# Substitutions in an antibody Fv against a DUF4222 protein

The target was a DUF4222 domain-containing protein from the Klebsiella/Raoultella group.

Target sequence (residues cited without a prefix): MFKLIQRGQVYADSHGWPVLIHSSDDKTVRYWRQGRINTASMDRFQNDFEPLSREEAHQIRAELEQSEHIKKLRAQRAA

Starting Fv (heavy chain H:, light chain L:, each numbered sequentially): VH: QVQLVQSGAEVKKPGASVKVSCKAFGYTRRNPGIHWVRQAPGQGLEWVGWIGPRSGETNYAQKFQGRVTMTRDTSISTAYMELSRLRSDDTAVYYCARADPVRVALDIWGQGTMVTVSS VL: DIQMTQSPSSVSASVGDRVTIACRASESVDFFLNWYQQRPGKAPQLLIYAISRLHSGVPSRFSGSGSGTDFTLTINSLQPEDFATYYCQQSYSYPFTFGGGTKLEIK

Predicted complex (target, then binder):
């Protein structure tokens, strides 16, 4: 049995950083980490990443949304 | 509740190596690997590096690159840090620590291992 | 590397005082800013994570604030057990880096 990896789910990577799932296919998973898109093979993802519970994901989502806002402001300043 | 227990104090001569162990006890839902942080007497905290939970991936602070090796034995839930070519300014307490993966904060610390390098 | 600068390096204060400690990062660390308390002879302990969130068991007299590069730890109504050294730390990118520490001493 496999678990469906869906856009909007939150995982922790092997370093402990929270990541937000962007998309996946049968070979890769794409995710936002610190405002950047990253790609992992499905094998690496299943071995090194851990899903967060609904409560944990809800808690960290506010911080992640704030981070995306700050990155937009920084990008505007750098342009 | 996770606990990290480190090996005992070490006294070494310049040029020698030291290997500190860090054993994890207790149940843990997440295991983002082990960080190592050192503190010279009367000084601040300095990150040495990290070793990952499965792949053996490591990341070392630049000043230790080439002198530090981090390894682990998952069968006994133990991580190791080996520092070679010791010199007097390596005298410090060496801590292992684990991060809370939700917030990447070092929430569980070992008790520290004093390493003294003297002639 | 991201440099973390703490000020002051030491503070002398009395029980009941309000103490503020500043931490500045050389570049944005987003919300990856943590505070640790270290009592003499002990390992550091996590105090605050994600700028302002109190770690489990930390009294409400501790608070954190700031954003981006400038951060503050505040201790309201100082208690005897709060005399320790405090470190800020960024976990935005490797190498993780700590501020130089602020030693809080009893007056």
């Amino acid at each position: 049995m496999f678990k469906l990896i869906q856009r909007g789910q939150v995982y922790a990577d092997s370093h402990g950083w929270p990541v937000l799932i962007h998309s996946s296919d049968d070979k890769t998973v794409r995710y936002w980490r610190q405002g950047r898109i990253n790609t992992a093979s499905m094998d690496r993802f299943q071995n090194d990443f851990e899903p967060l519970s609904r409560e944990e994901a809800h808690q960290i989502r506010a911080e992640l949304e704030q981070s995306e806002h700050i990155k937009k402001l920084r990008a505007q300043r750098a342009a | 509740q996770v606990q990290l227990v480190q090996s005992g104090a070490e006294v070494k001569k310049p040029g020698a190596s030291v290997k500190v162990s860090c054993k994890a006890f207790g149940y843990t839902r997440r295991n983002p690997g082990i960080h190592w942080v050192r503190q010279a007497p009367g000084q601040g905290l300095e990150w040495v590096g990290w070793i990952g939970p499965r792949s053996g991936e490591t990341n070392y602070a630049q000043k230790f690159q080439g002198r530090v090796t981090m390894t682990r034995d998952t069968s006994i839930s133990t991580a190791y840090m080996e520092l070679s070519r010791l010199r007097s300014d390596d005298t410090a307490v060496y801590y292992c620590a684990r991060a809370d993966p939700v917030r990447v904060a070092l929430d569980i610390w070992g008790q520290g291992t004093m390493v003294t390098v003297s002639s | 590397d991201i440099q973390m600068t703490q000020s002051p390096s030491s503070v002398s204060a009395s029980v009941g005082d309000r103490v503020t400690i500043a931490c500045r990062a050389s570049e944005s660390v987003d919300f990856f800013l943590n505070w640790y308390q270290q009592r003499p002879g002990k390992a550091p302990q996590l105090l605050i994570y994600a700028i302002s969130r109190l770690h489990s068991g930390v009294p409400s007299r501790f608070s954190g604030s700031g954003s981006g590069t400038d951060f503050t730890l505040t201790i309201n109504s100082l208690q005897p057990e709060d005399f320790a050294t405090y470190y800020c730390q960024q976990s935005y990118s490797y190498p993780f880096t700590f501020g130089g520490g602020t030693k809080l001493e009893i007056k």

All structures and binding outcomes here are computed predictions, and none was measured experimentally.

## Trial 1: H:V102W

In the starting design, which served as the first reference, H:V102 of CDR-H3 packed against L52, E56 and I60. In short, H:V102W was predicted to make little difference, and it was not kept. Tryptophan added contact with Q59 and a hydrogen bond to E56, but H:R54 lost its packing against N47, perhaps offsetting the gain.

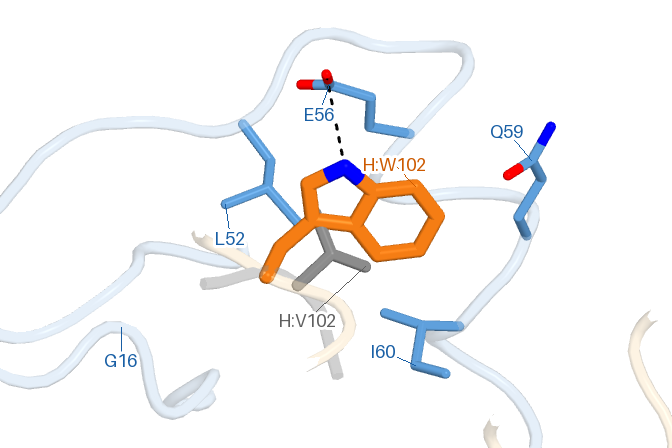
H:V102W near L52, E56, Q59 and I60, with the old side chain gray, the new one orange and target residues blue. Throughout, dashed lines are the polar contacts of just the one model drawn; only those that persist from model to model count as bonds in the text.

## Trial 2: H:P32L and H:P101R

H:P32 in CDR-H1 rested against H15 and G16, and H:P101 in CDR-H3 against A12 and G16. With H:P32L and H:P101R together, predicted recognition of the target improved, and this variant became the reference.

Leucine touched G16, arginine formed a salt bridge with E56, and H:V102 traded its E56 contact for a backbone hydrogen bond with G16. Charge pairing plausibly helped, although this trial alone could not separate the substitutions.

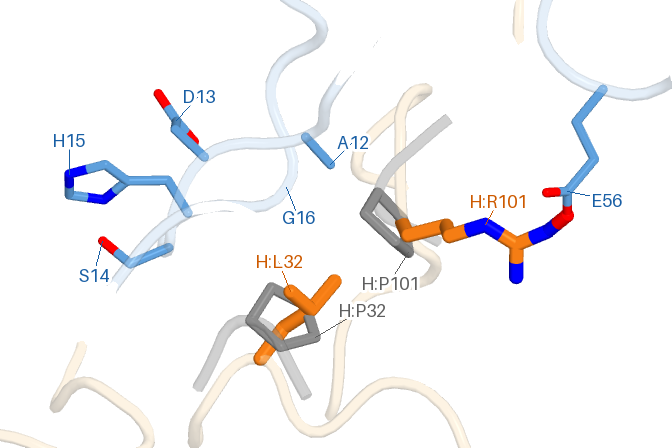
H:P32L and H:P101R with A12, H15, G16 and E56.

## Trial 3: L:S91K

L:S91 in CDR-L3 made a backbone hydrogen bond to W17. In the prediction, the L:S91K variant looked like a far worse binder than the reference. No reliable pose emerged, but a long, charged side chain may not fit beside W17.

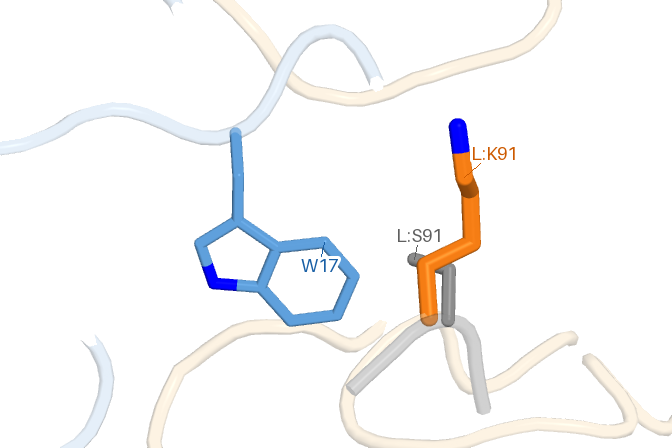
L:S91K beside W17.

## Trial 4: H:R101P

H:R101 formed the salt bridge with E56. Applying H:R101P, which restored proline while keeping H:L32, yielded a looser predicted binder. Its contacts were uncertain, but the reversal isolated a contribution from arginine, probably through its charge.

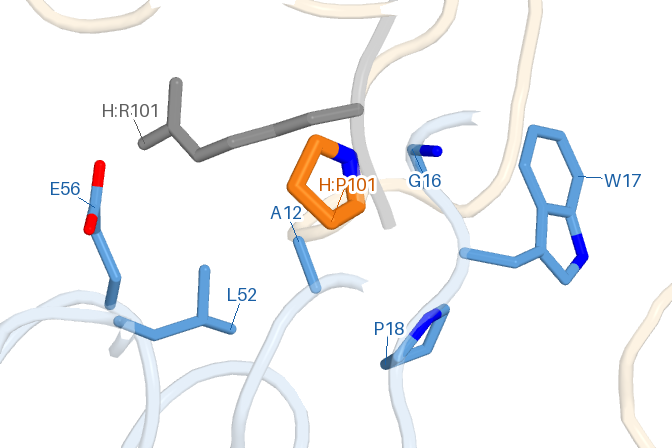
H:R101P with A12, G16, L52 and E56.

## Trial 5: L:S91W

The small L:S91 bonded to W17 through its backbone. Modeling suggested that, upon L:S91W, the binder lost much of its affinity. The complex could not be placed with confidence. Since lysine and tryptophan differ chemically but are both large, crowding was the likely cause.

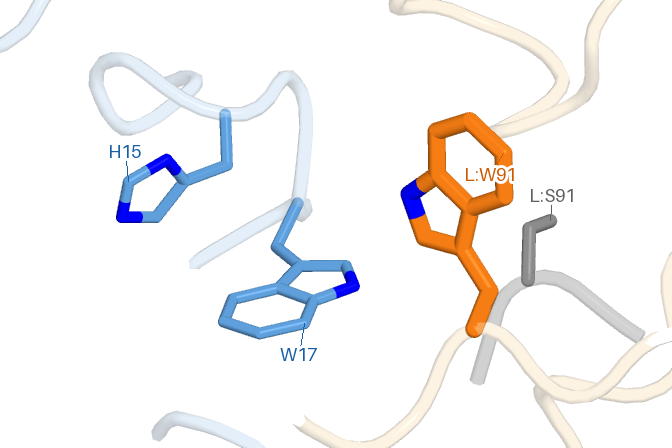
L:S91W near H15 and W17.

## Trial 6: H:R101Y

H:R101 offered a positive charge to E56. With H:R101Y, predicted binding deteriorated sharply against the reference. No dependable pose was found; presumably a neutral aromatic ring could not replace the flexible, charged side chain.

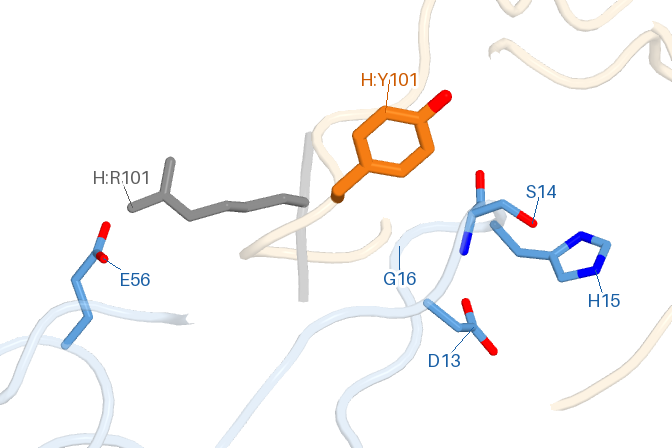
H:R101Y, laid onto the earlier design's pose, with H15, G16 and E56.

## Trial 7: L:F96R

L:F96 in CDR-L3 lay against W17. The verdict on L:F96R was much worse predicted binding. The new contacts could not be assigned, but the substitution probably removed aromatic packing and put a charge in a nonpolar site.

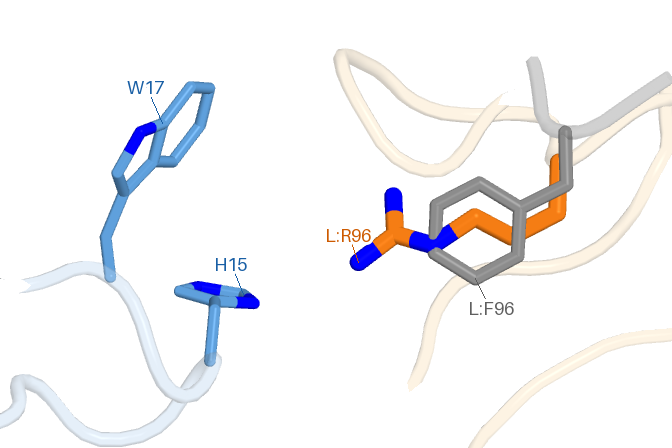
L:F96R near H15 and W17.

## Trial 8: H:R54N

H:R54 in CDR-H2 hydrogen-bonded to the backbone of N47 and D48. In the H:R54N variant, predicted recognition about equaled that of the reference, which was retained. The shorter asparagine only grazed these residues, suggesting that the bonds contributed little.

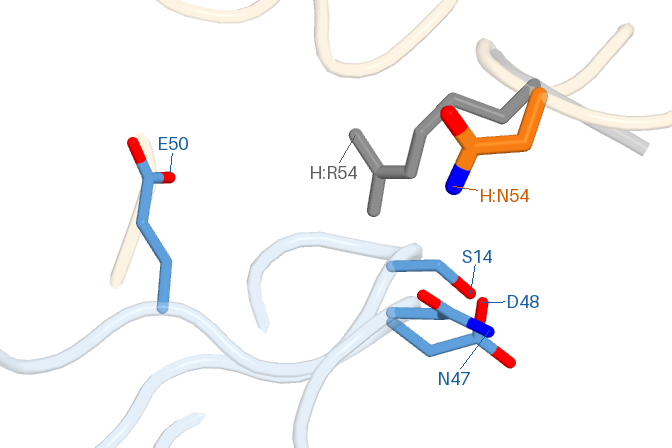
H:R54N with S14, N47, D48 and E50.

## Trial 9: L:Y94S

L:Y94 in CDR-L3 hydrogen-bonded to H15 and packed against both H15 and W17. The modeled L:Y94S variant looked like a far poorer binder than the reference. Its pose was unresolved, but serine, despite its hydroxyl, likely lacked the reach and surface of the ring.

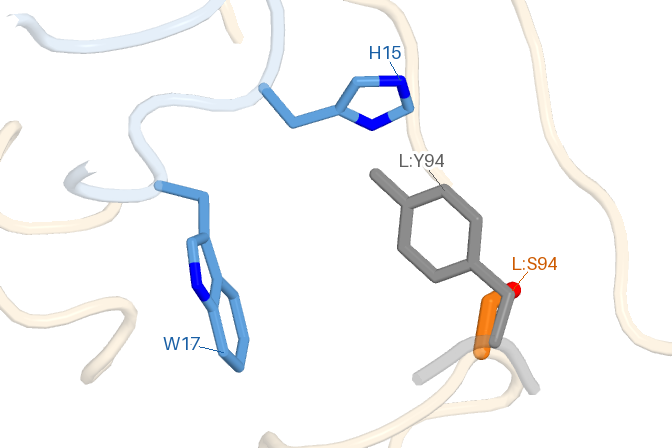
L:Y94S beside H15 and W17.

## Trial 10: H:W50S

H:W50 in CDR-H2 leaned against the target's H15. Introducing H:W50S yielded a looser predicted binder. Serine made no stable contact and the pose shifted: H:P53 met H15 and G16, and H:R54 reached the Q46 backbone, while H:L32 lost G16 and H:V102 lost G16 and L52. The large indole therefore seemed to help orient the binder.

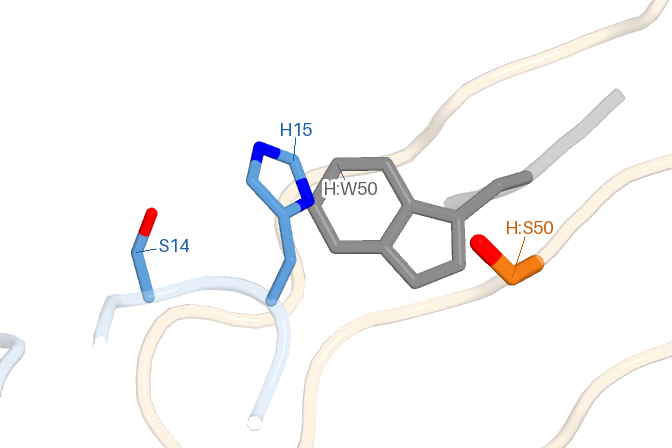
H:W50S near S14 and H15.

## Trial 11: H:R103Y

H:R103 in CDR-H3 only brushed G16, Q59, I60 and E63. Modeling suggested that H:R103Y raised affinity, and the variant became the reference. Tyrosine packed against I60 and hydrogen-bonded to E63, so its ring and hydroxyl apparently suited this partly nonpolar, partly acidic helix face.

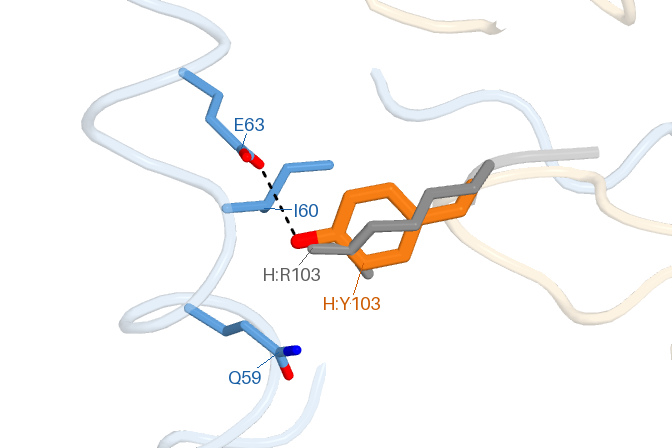
H:R103Y with Q59, I60 and E63.

## Trial 12: L:Y92H

L:Y92 in CDR-L3 packed against Q34, made a backbone hydrogen bond to it, and also bonded to K71. With L:Y92H, predicted binding held steady, and the reference stood. Histidine kept only the backbone bond, implying that the side-chain contacts were dispensable.

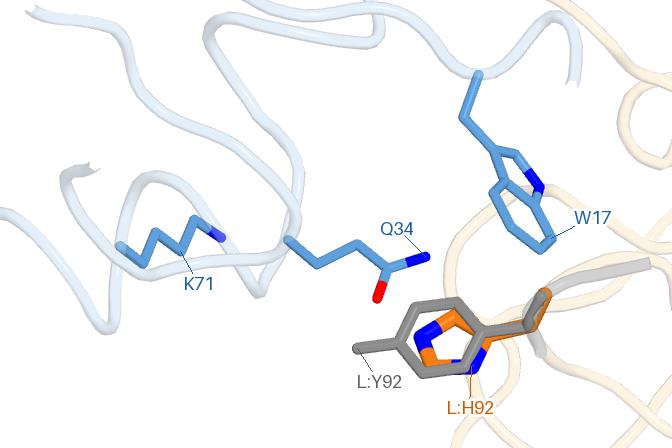
L:Y92H with W17, Q34 and K71.

## Trial 13: L:Y94H

L:Y94 spanned H15 and W17. In brief, L:Y94H was predicted to weaken binding. Histidine still packed against W17 but no longer engaged H15. The penalty was milder than serine's had been, suggesting that a smaller ring did part of tyrosine's job. New H:Y103 contacts with E63 and the I60 backbone evidently did not compensate.

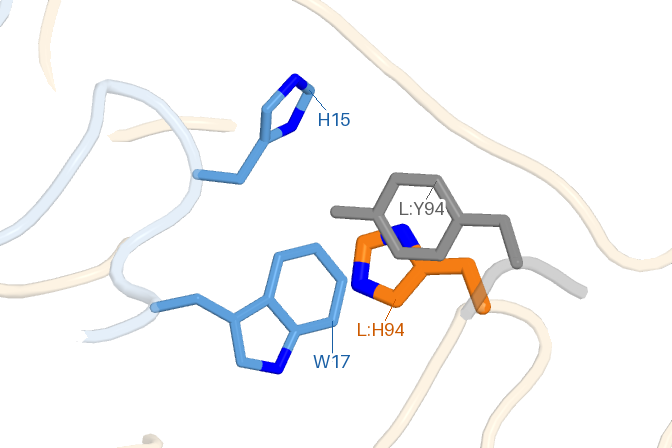
L:Y94H beside H15 and W17.

## Trial 14: L:Y92R

L:Y92 contacted Q34 and K71. In the L:Y92R variant, computed recognition roughly matched that of the reference, and tyrosine stayed. Arginine preserved the backbone bond to Q34, while H:R101 lost a hydrogen bond to the P51 backbone. Side-chain identity at L:92 again seemed to matter little.

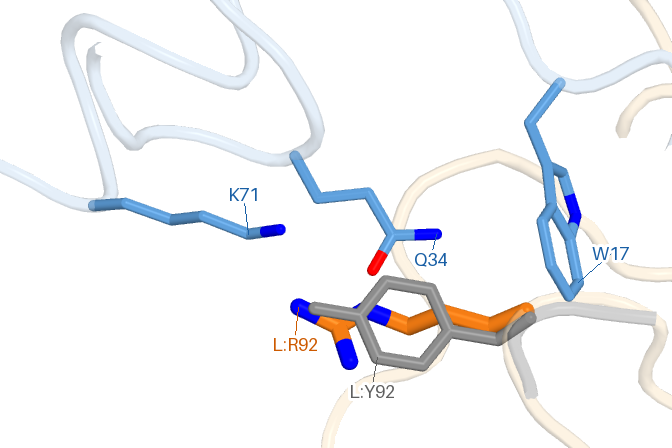
L:Y92R with W17, Q34 and K71.

## Trial 15: H:R101A

In the current reference, H:R101 formed salt bridges with E50 and E56, touched A12 and bonded to the P51 backbone. The modeled H:R101A variant looked like a far worse binder. It gave no trustworthy pose, and the likely reason was that a methyl group offered nothing to the acidic patch.

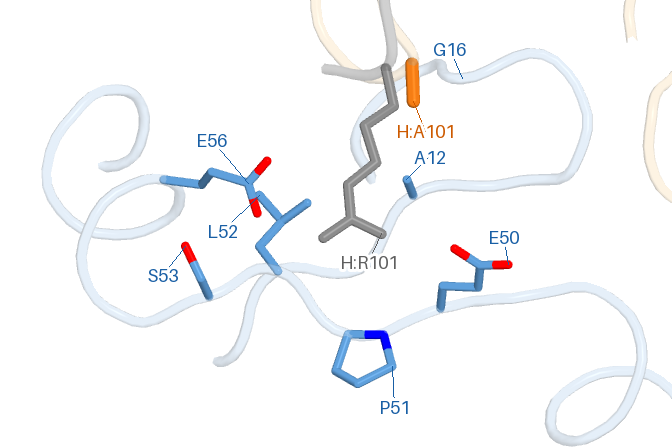
H:R101A, laid onto the earlier design's pose, with A12, E50, P51 and E56.

## Trial 16: H:R101P and H:V102A

H:R101 paired with E50 and E56, while H:V102 packed against L52 and I60 and bonded to the G16 backbone. Together, H:R101P and H:V102A yielded a looser predicted binder.

Proline scarcely reached the target, and alanine kept G16 and L52 but lost I60. Removing arginine could account for the decline, as in trial 4, so alanine's own effect remained unknown.

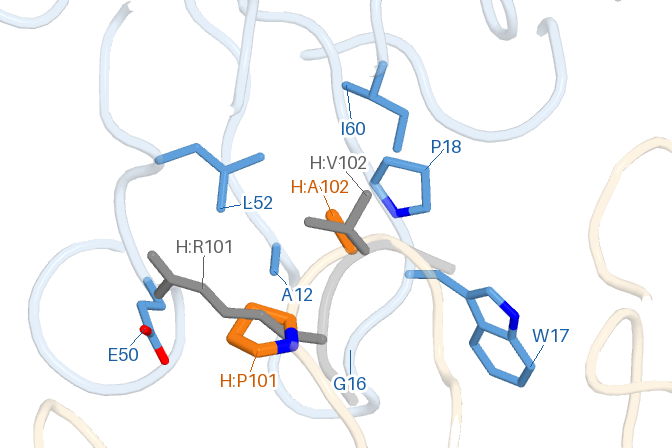
H:R101P and H:V102A with A12, G16, E50, L52 and I60.

## Trial 17: H:V102G

H:V102 met G16 with its backbone, and L52 and I60 with its side chain. Modeling suggested that, upon H:V102G, the binder gained greatly in affinity, and the variant became the reference.

Glycine kept only the G16 bond. Elsewhere, H:Y103 gained packing against E63, H:P53 met S14, and framework residue L:Y49 bonded to Q59. Meanwhile, H:R101 lost its P51 bond, and L:Y92 its packing and backbone bond with Q34. Glycine's flexibility may have let the loop settle better, but the contacts alone did not explain so large a gain.

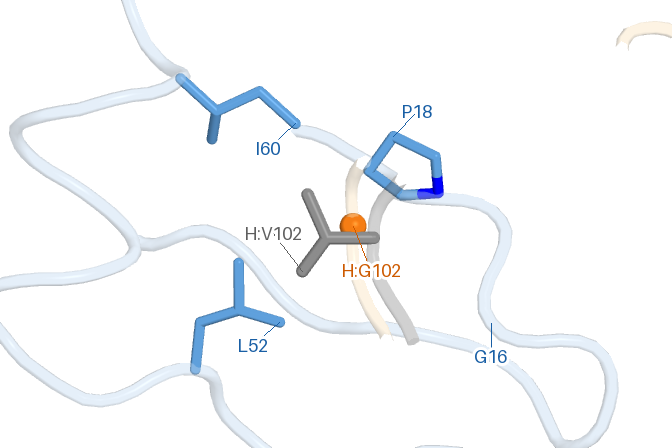
H:V102G with G16, P18, L52 and I60.

## The design with H:P32L, H:P101R, H:V102G and H:R103Y

The best design carried these four substitutions. It was predicted to bind far better than the start, with a confidently modeled interface.

Final sequence: VH: QVQLVQSGAEVKKPGASVKVSCKAFGYTRRNLGIHWVRQAPGQGLEWVGWIGPRSGETNYAQKFQGRVTMTRDTSISTAYMELSRLRSDDTAVYYCARADRGYVALDIWGQGTMVTVSS VL: DIQMTQSPSSVSASVGDRVTIACRASESVDFFLNWYQQRPGKAPQLLIYAISRLHSGVPSRFSGSGSGTDFTLTINSLQPEDFATYYCQQSYSYPFTFGGGTKLEIK

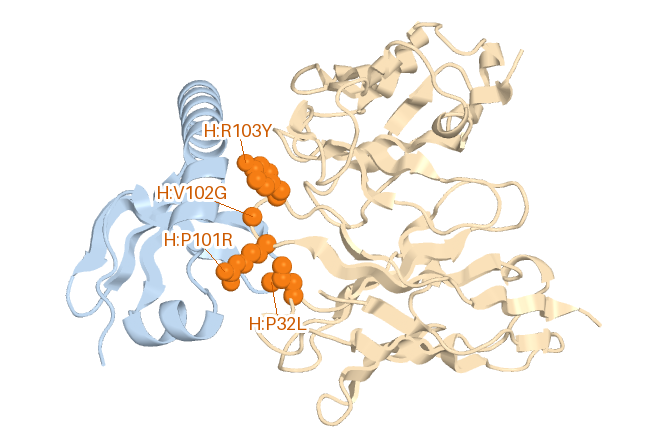
The final complex, with the target pale blue, the binder pale orange and side chains that differ from the start as orange spheres.

## What this target wants from a binder

In CDR-H3, the predictions favored arginine at H:101, facing E50 and E56, over proline, tyrosine or alanine. They favored glycine at H:102, where the backbone bonded to G16 and extra bulk brought no benefit, and tyrosine at H:103, against I60 and E63. Leucine at H:32 was carried along but never assessed alone.

Around the target's H15 and W17, they favored the aromatic set of H:W50, L:Y94 and L:F96, with a small serine at L:91. The changes to avoid were enlarging L:91, shrinking H:50 or L:94, and placing arginine at L:96. H:54 and L:92 tolerated the replacements tried, so a visible contact was not always an important one.